Substitutions in a nanobody against a BolA family transcriptional regulator

The target is a BolA family transcriptional regulator: MIEFLEIRGMIQRLIPGARVEVSDMTGTGDHFEILVVSKAFEGKPLMEQHKMVFAALEDEMKDRIHAVKLKTKVK

The starting nanobody, numbered sequentially rather than by an antibody scheme: DVQLVESGGGLVQPGGSLRLSCAASGFTFSDYQMGWFRQAPGKEREFIGAIFAGSGSAFYAISEKGRFTISRDNSKNTLYLQMNSLRPEDTAVYYCAKFPLDTIGPASFADYWGQGTLVTVSS

Structure prediction before any mutation:
Amino acid sequence: MIEFLEIRGMIQRLIPGARVEVSDMTGTGDHFEILVVSKAFEGKPLMEQHKMVFAALEDEMKDRIHAVKLKTKVK
Amino acid sequence: DVQLVESGGGLVQPGGSLRLSCAASGFTFSDYQMGWFRQAPGKEREFIGAIFAGSGSAFYAISEKGRFTISRDNSKNTLYLQMNSLRPEDTAVYYCAKFPLDTIGPASFADYWGQGTLVTVSS
Repeated sequence: MIEFLEIRGMIQRLIPGARVEVSDMTGTGDHFEILVVSKAFEGKPLMEQHKMVFAALEDEMKDRIHAVKLKTKVK
Repeated sequence: DVQLVESGGGLVQPGGSLRLSCAASGFTFSDYQMGWFRQAPGKEREFIGAIFAGSGSAFYAISEKGRFTISRDNSKNTLYLQMNSLRPEDTAVYYCAKFPLDTIGPASFADYWGQGTLVTVSS
């Protein structure tokens, strides 16, 4: 089971200053809905915004995170 | 219209190897996360692994224990599953699946499926 703080920290290391909201979709600690808000997304197509966030999570998807549904916003 | 067509299944002896292909059409293949699943008779569809659109990095169900490798060739719109050290319990119909842009994970997240290719591992 991975903690919300760990998920936020992983994202913020690659996207400094991002606001990250995490929800456990199933209560099992491995299926997450994640909102990331950052000015770093400004001017980027949605696919690029998602790729930036997925890059931060890839290592944990190998182990503790089994599902992600993602939303990104500039503000 | 989205199509996914698996191929490369067949009969293989225990300890053998097999490479499956999934030909994709009807969408911009390089933009989407993809996955491999399998289903043995009488069982639920089982997650094997998935691959990210951007990095091409893949992750796997713990049960495969490093025997399977997922890759993609975006220039050929093709997803691959390399299976090594095959065992009789790997006998199943193997499916590729497409995820929507914002998701990756279990079978319930996939929006399109192939028809499957049968892999039989038997001495």

All structures and binding effects described here are inferred by computation, not measured.

Step 1 takes the starting nanobody as the template, meaning the best design so far, and changes phenylalanine 52 to isoleucine in CDR2 and leucine 101 to isoleucine in CDR3. This variant is predicted to be a weaker binder than the template, so it is dropped. Both positions stay hydrophobic but now branch close to the backbone. Neither design can be placed reliably on the target, so no contacts explain the result.

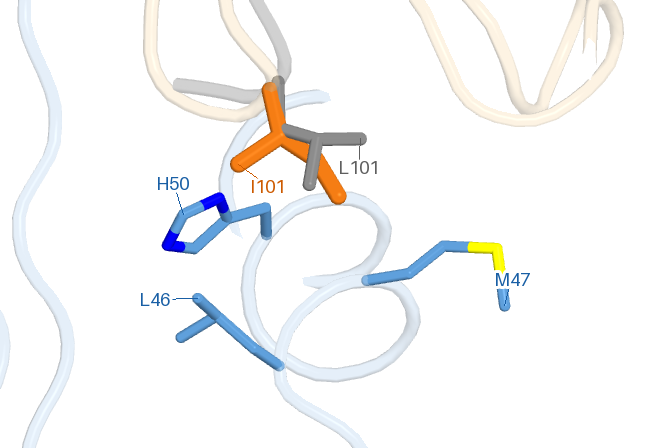
Leucine 101 to isoleucine, with the old side chain in gray, the new one in orange, and target Leu46, Met47 and His50 in blue. Here and below, any dashes link polar atoms that lie close in one sampled model; some don't hold up in repeat predictions, and the text doesn't count them.

Step 2 changes phenylalanine 52 to proline and, in CDR3, isoleucine 104 to serine. The computed verdict is destabilizing for binding, and the template stays. The pair removes two large nonpolar side chains, and proline also restricts the backbone. Either could matter, but the binding geometry remains uncertain.

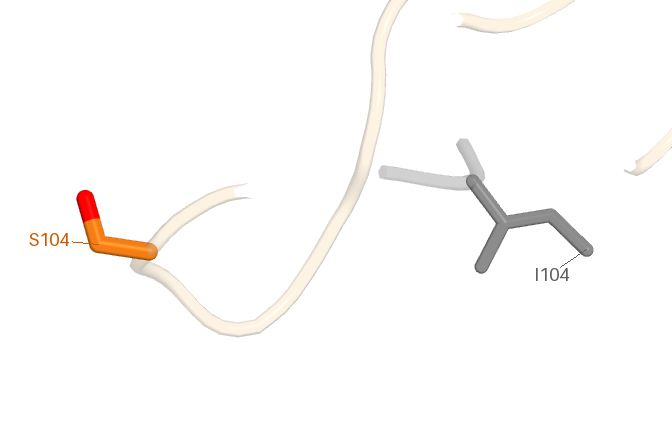
Isoleucine 104 to serine, with the old binder laid onto the new pose and no target residue near enough to draw.

Step 3 changes glycine 105 to aspartate and proline 106 to arginine, both in CDR3. In this binder, the pair is predicted to leave binding about the same, and it is not kept. Opposite charges replace the most flexible residue and the most rigid one, yet no dependable pose emerges.

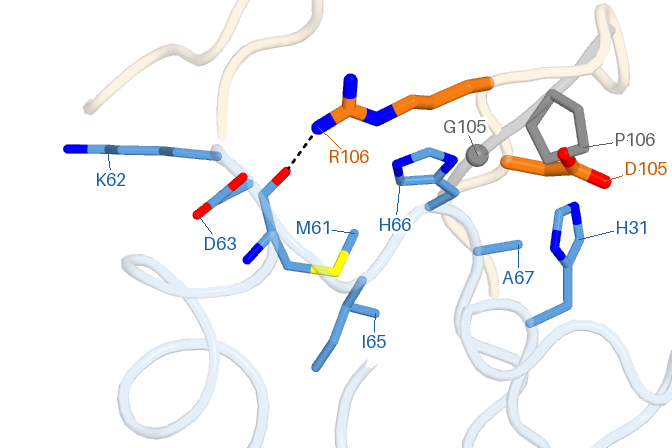
Glycine 105 to aspartate and proline 106 to arginine, with target residues including His31, Met61, Lys62, His66 and Ala67.

Step 4 changes aspartate 31 to tryptophan in CDR1 and aspartate 102 to leucine in CDR3. Computationally, the binder carrying them binds comparably to the template, which is retained. Trading acidic groups for hydrophobic surface is not enough here to settle the nanobody on a site.

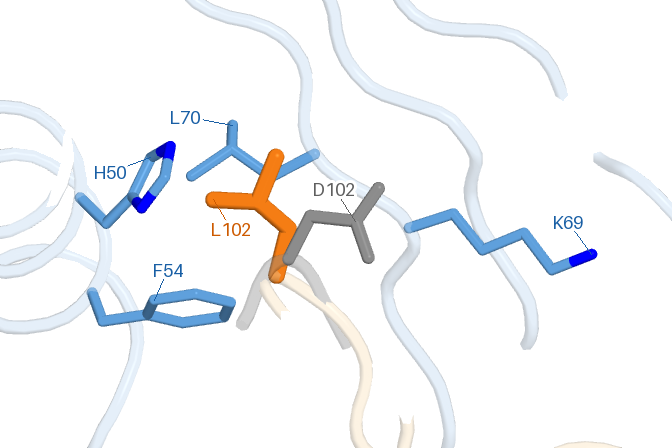
Aspartate 102 to leucine, with target His50, Phe54, Lys69 and Leu70.

Step 5 changes phenylalanine 52 to glycine and glycine 105 to leucine. Predicted binding after these substitutions is weaker, and both are discarded. CDR2 loses an aromatic ring while CDR3 gains bulk, but there are no trustworthy contacts from which to read a cause.

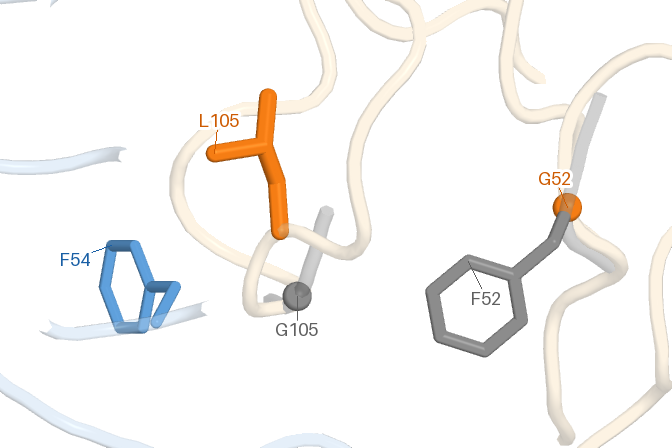
Phenylalanine 52 to glycine and glycine 105 to leucine, with target Phe54 and the old binder laid onto the new pose.

Step 6 changes proline 106 to serine and phenylalanine 109 to isoleucine, both in CDR3. With these, the modelled association seems to deteriorate, so the template stands. A looser loop or the missing ring might be responsible, though the complex is too poorly defined to say.

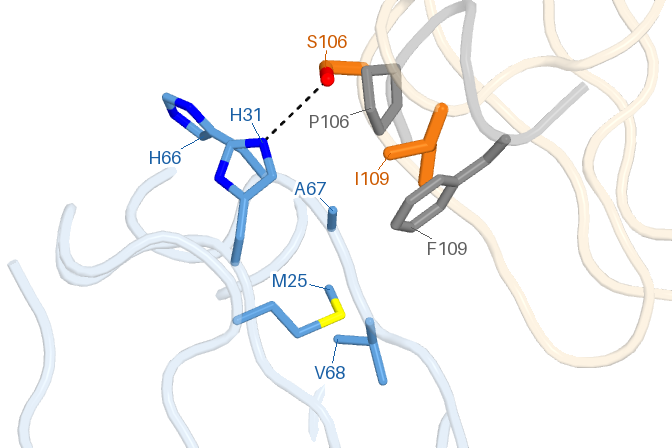
Proline 106 to serine and phenylalanine 109 to isoleucine, with target Met25, His31, His66, Ala67 and Val68.

Step 7 changes glycine 54 to tyrosine and alanine 58 to tyrosine in CDR2. The double tyrosine variant is expected to bind more weakly than the template and is set aside. Tyrosine is common in antibody interfaces, but adding it here leaves the nanobody's placement unresolved.

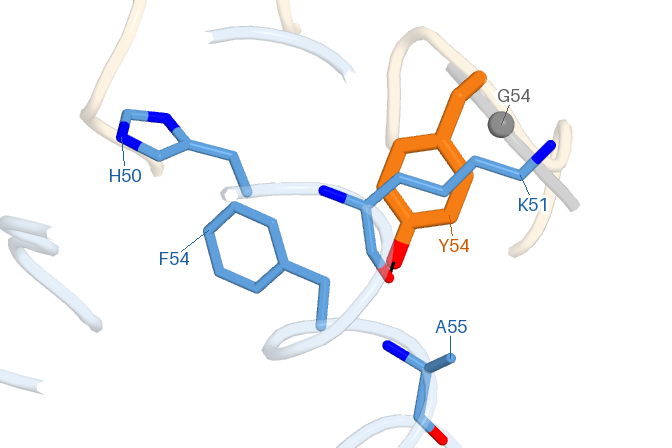
Glycine 54 to tyrosine in the binder, with target His50, Lys51, Phe54 and Ala55.

Step 8 changes phenylalanine 52 to asparagine and isoleucine 104 to valine. The predicted effect on binding is destabilizing, again without a reliable pose, and the template is unchanged. Every variant lacking binder Phe52 has fared worse. This suggests that the ring is useful, although a second substitution always accompanies its loss.

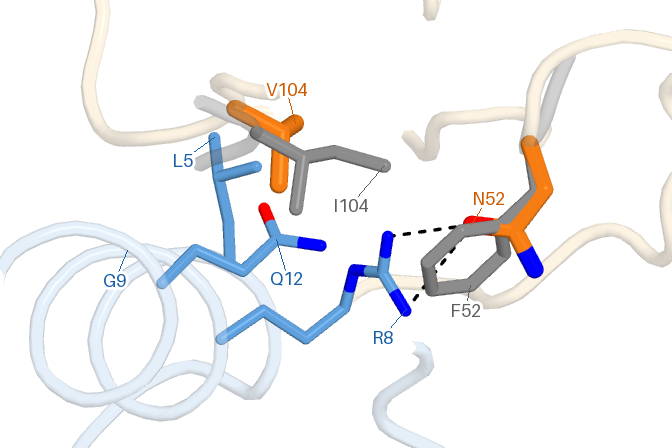
Phenylalanine 52 to asparagine and isoleucine 104 to valine, with the old binder laid onto the new pose and target Leu5, Arg8, Gly9 and Gln12.

Step 9 changes leucine 101 to serine and proline 106 to arginine. In this binder, the pair greatly boosts predicted binding, and the variant becomes the template. There is now a well-defined pose. Binder Ser101 rests against target Met47 and hydrogen bonds to target His50, while binder Arg106 lies against target His31 and Ala67.

A small hydroxyl side chain plausibly suits the spot beside the histidine, since leucine's side chain cannot hydrogen bond. Arginine offers reach and frees the backbone from proline's ring. It brings no gain alongside Asp105 in step 3, so either the serine is important or that aspartate masks a benefit. Neither substitution is tested alone.

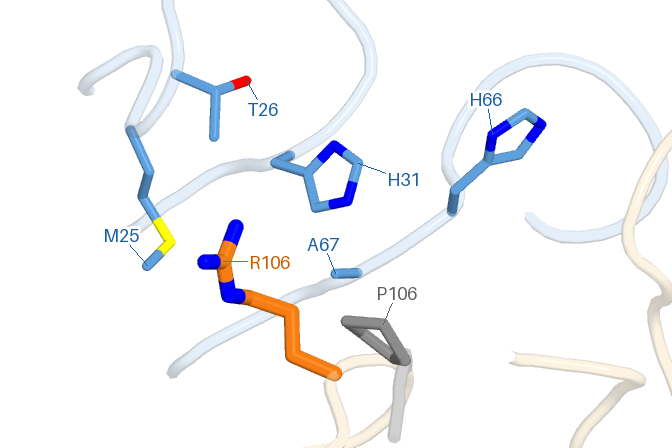
Proline 106 to arginine, with target Met25, Thr26, His31, His66 and Ala67.

Step 10 changes glutamine 33 to tyrosine in CDR1 and aspartate 102 to glutamine. Computationally, this binder compares very unfavorably with the template and is dropped. In the template, binder Gln33 touches target Phe54, and binder Asp102 sits against target His50 and Leu70, sharing a backbone hydrogen bond with the latter. The variant no longer has a dependable pose at all. Tyrosine may crowd the target's ring, or glutamine may disturb the backbone pairing, but the two cannot be separated.

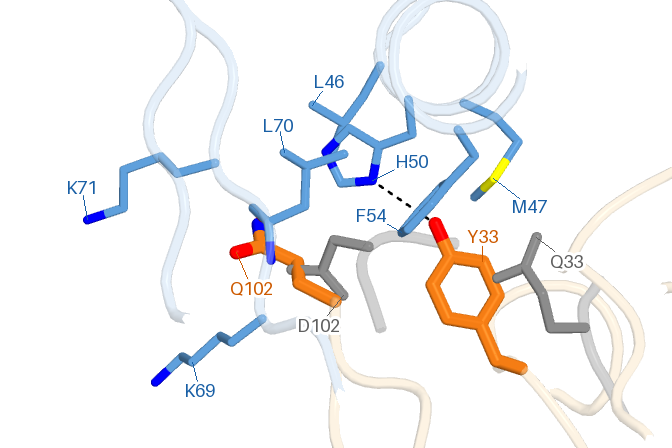
Glutamine 33 to tyrosine and aspartate 102 to glutamine, with target residues including Met47, His50, Phe54, Lys69 and Leu70.

Step 11 changes isoleucine 104 to valine and serine 108 to aspartate in CDR3. Binding after these substitutions is predicted to be stronger, and both enter the template. Binder Val104 keeps the isoleucine's contact with target Phe54 and its backbone hydrogen bond to target Val68, and it also meets target Met61. The shorter side chain may fit this hydrophobic patch more snugly, in which case the loss in step 8 could reflect the accompanying asparagine or the different template. Neither serine nor aspartate at binder position 108 makes lasting contact, though an indirect effect is possible.

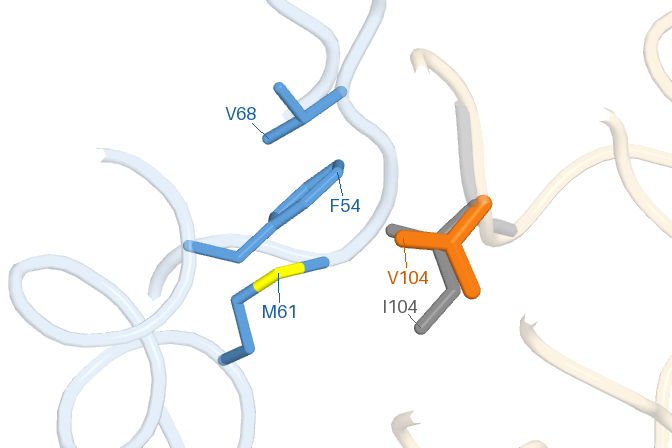
Isoleucine 104 to valine, with target Phe54, Met61 and Val68.

Step 12 changes serine 57 to histidine in CDR2 and threonine 103 to tryptophan in CDR3. With this pair, the computed association seems to deteriorate sharply, and neither is kept. Binder His57 preserves the serine's hydrogen bond to target Glu58. Where binder Thr103 touches target Lys69, the tryptophan also spreads over target Met25, Ala67 and Val68.

Its neighbors lose ground: binder Arg106 gives up a hydrogen bond to target His31 and its contact with target Ala67, and binder Phe109 leaves target Met25. New hydrogen bonds involving backbone link binder Ser30 to target Lys51 and binder Ser101 to target His50, but binder Asp31 approaches the like charge of target Glu48. A reasonable inference is that the bulky indole displaces better contacts than it makes.

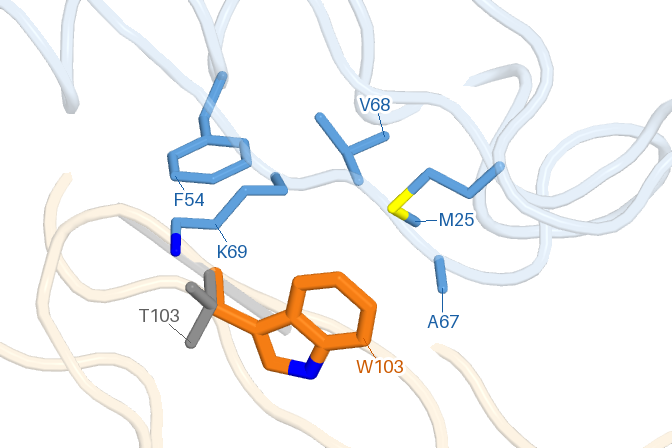
Threonine 103 to tryptophan, with target Met25, Phe54, Ala67, Val68 and Lys69.

Step 13 changes alanine 58 to threonine and threonine 103 to alanine. This variant is predicted to be a stronger binder than the template and replaces it. Binder position 58 only grazes target Lys62, before and after, and binder Ala103 still touches target Lys69. The differences lie elsewhere. Binder Asp102 gains a salt bridge to that lysine and binder Arg106 reaches target Met25, while binder Gln33 eases off target Phe54. Together with step 12, this suggests that a small residue at 103 leaves its neighbors room to settle, although Thr58 may contribute.

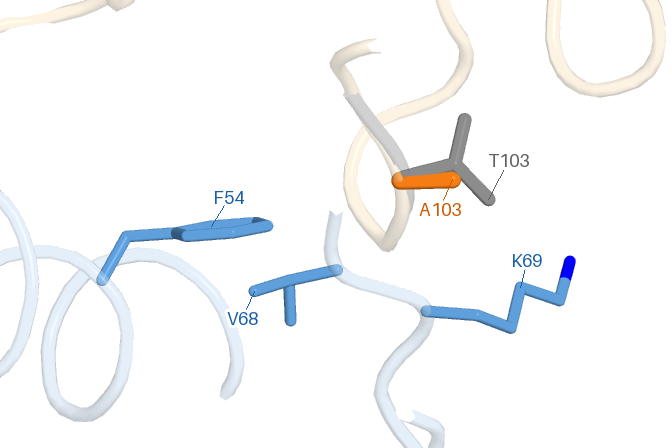
Threonine 103 to alanine, with target Phe54, Val68 and Lys69.

Step 14 changes glutamine 33 to methionine and aspartate 102 to tyrosine. The computed verdict is roughly neutral for binding, so the template stays. Binder Met33 presses on target Phe54, which the glutamine only brushes. Binder Tyr102 keeps the contacts with target His50, Lys69 and Leu70, including the backbone hydrogen bond, but cannot form the salt bridge. Binder Ser101 also settles against target His50. The added packing may offset the lost charge pair.

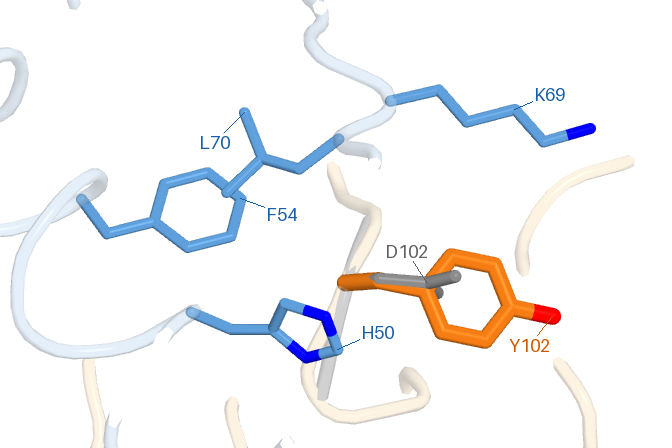
Aspartate 102 to tyrosine, with target His50, Phe54, Lys69 and Leu70.

Step 15 changes arginine 106 to histidine and phenylalanine 109 to tryptophan. In this binder, the pair greatly reduces predicted binding and is discarded. The arginine lies along target Met25, His31 and Ala67 and hydrogen bonds to His31, whereas the shorter histidine scarcely reaches His31 and Ala67. Binder Trp109 retains the phenylalanine's contacts with target Met25, Val68 and Lys69 and adds Ala67. Further packing, of binder Gln33 on target Phe54 and binder Phe59 on target His66, does not compensate. Losing the arginine's reach is the likeliest cause, but the tryptophan may share the blame.

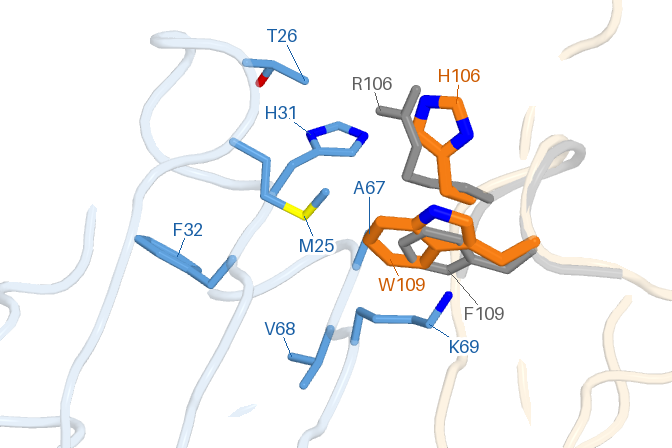
Arginine 106 to histidine and phenylalanine 109 to tryptophan, with target residues including Met25, His31, Ala67, Val68 and Lys69.

Step 16 changes aspartate 102 to threonine and phenylalanine 109 to tryptophan. Computationally, the binder carrying them binds less favorably than the template, which is retained. Binder Thr102 keeps the contact with target His50 and the backbone bond to target Leu70, but loses both packing and the salt bridge at target Lys69. Binder Trp109 again adds target Ala67, and binder Ser101 slips off target Met47. Unlike the tyrosine of step 14, threonine leaves the lysine altogether, which may explain the decline. Both variants with Trp109 fare worse, however, so the larger ring may carry its own cost.

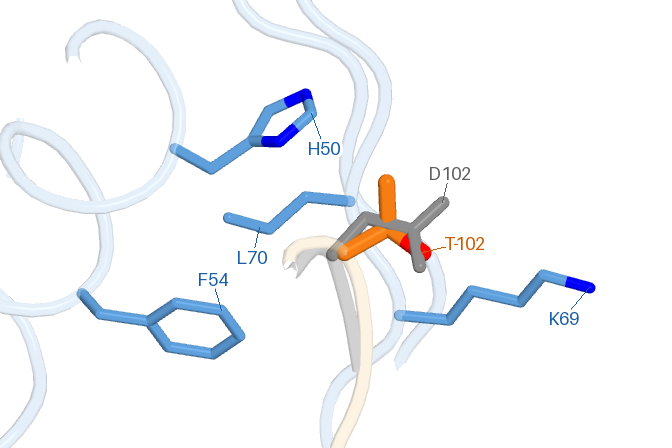
Aspartate 102 to threonine, with target His50, Phe54, Lys69 and Leu70.

The best design overall is the template from step 13: DVQLVESGGGLVQPGGSLRLSCAASGFTFSDYQMGWFRQAPGKEREFIGAIFAGSGSTFYAISEKGRFTISRDNSKNTLYLQMNSLRPEDTAVYYCAKFPSDAVGRADFADYWGQGTLVTVSS

It differs from the start at Thr58, Ser101, Ala103, Val104, Arg106 and Asp108. It is predicted to bind far better, with a confidently modelled interface.

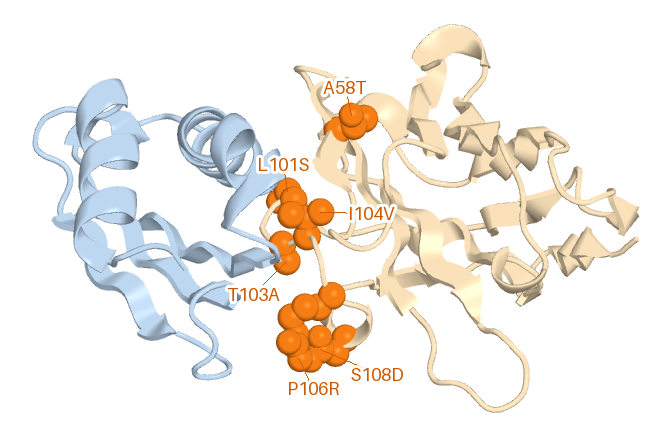
The whole final complex, with the target in pale blue, the binder in pale orange, and side chains that differ from the start as orange spheres.

Against this target, the predictions favor a CDR3 that pairs its backbone with a target strand, joining binder positions 102 and 104 to target Leu70 and Val68. Along that loop they favor a small hydrogen-bonding residue at 101 for target His50, a residue at 102 that engages target Lys69, as aspartate does, a small residue at 103, and a compact hydrophobic one at 104 for target Phe54 and Met61. A long arginine at 106 reaches target Met25, His31 and Ala67, and phenylalanine at 109 covers target Met25, Val68 and Lys69.

Outside CDR3, the favored design keeps an aromatic Phe52 against target Phe54, Glu58 and Met61, with the small polar Ser55 and Ser57 beside that glutamate. Binder Asp31 forms a salt bridge with target Lys51 and joins binder Tyr32 on target Met47. Binder Phe59 meets target Met61 and Lys62, and framework Ile62 meets target His66.

The predictions argue against replacing binder Phe52, putting bulk at 103, shortening Arg106, exchanging Phe109 for isoleucine or tryptophan, and combining Tyr33 with Gln102. Because every substitution is tested as one of a pair, each preference for a single position remains an inference.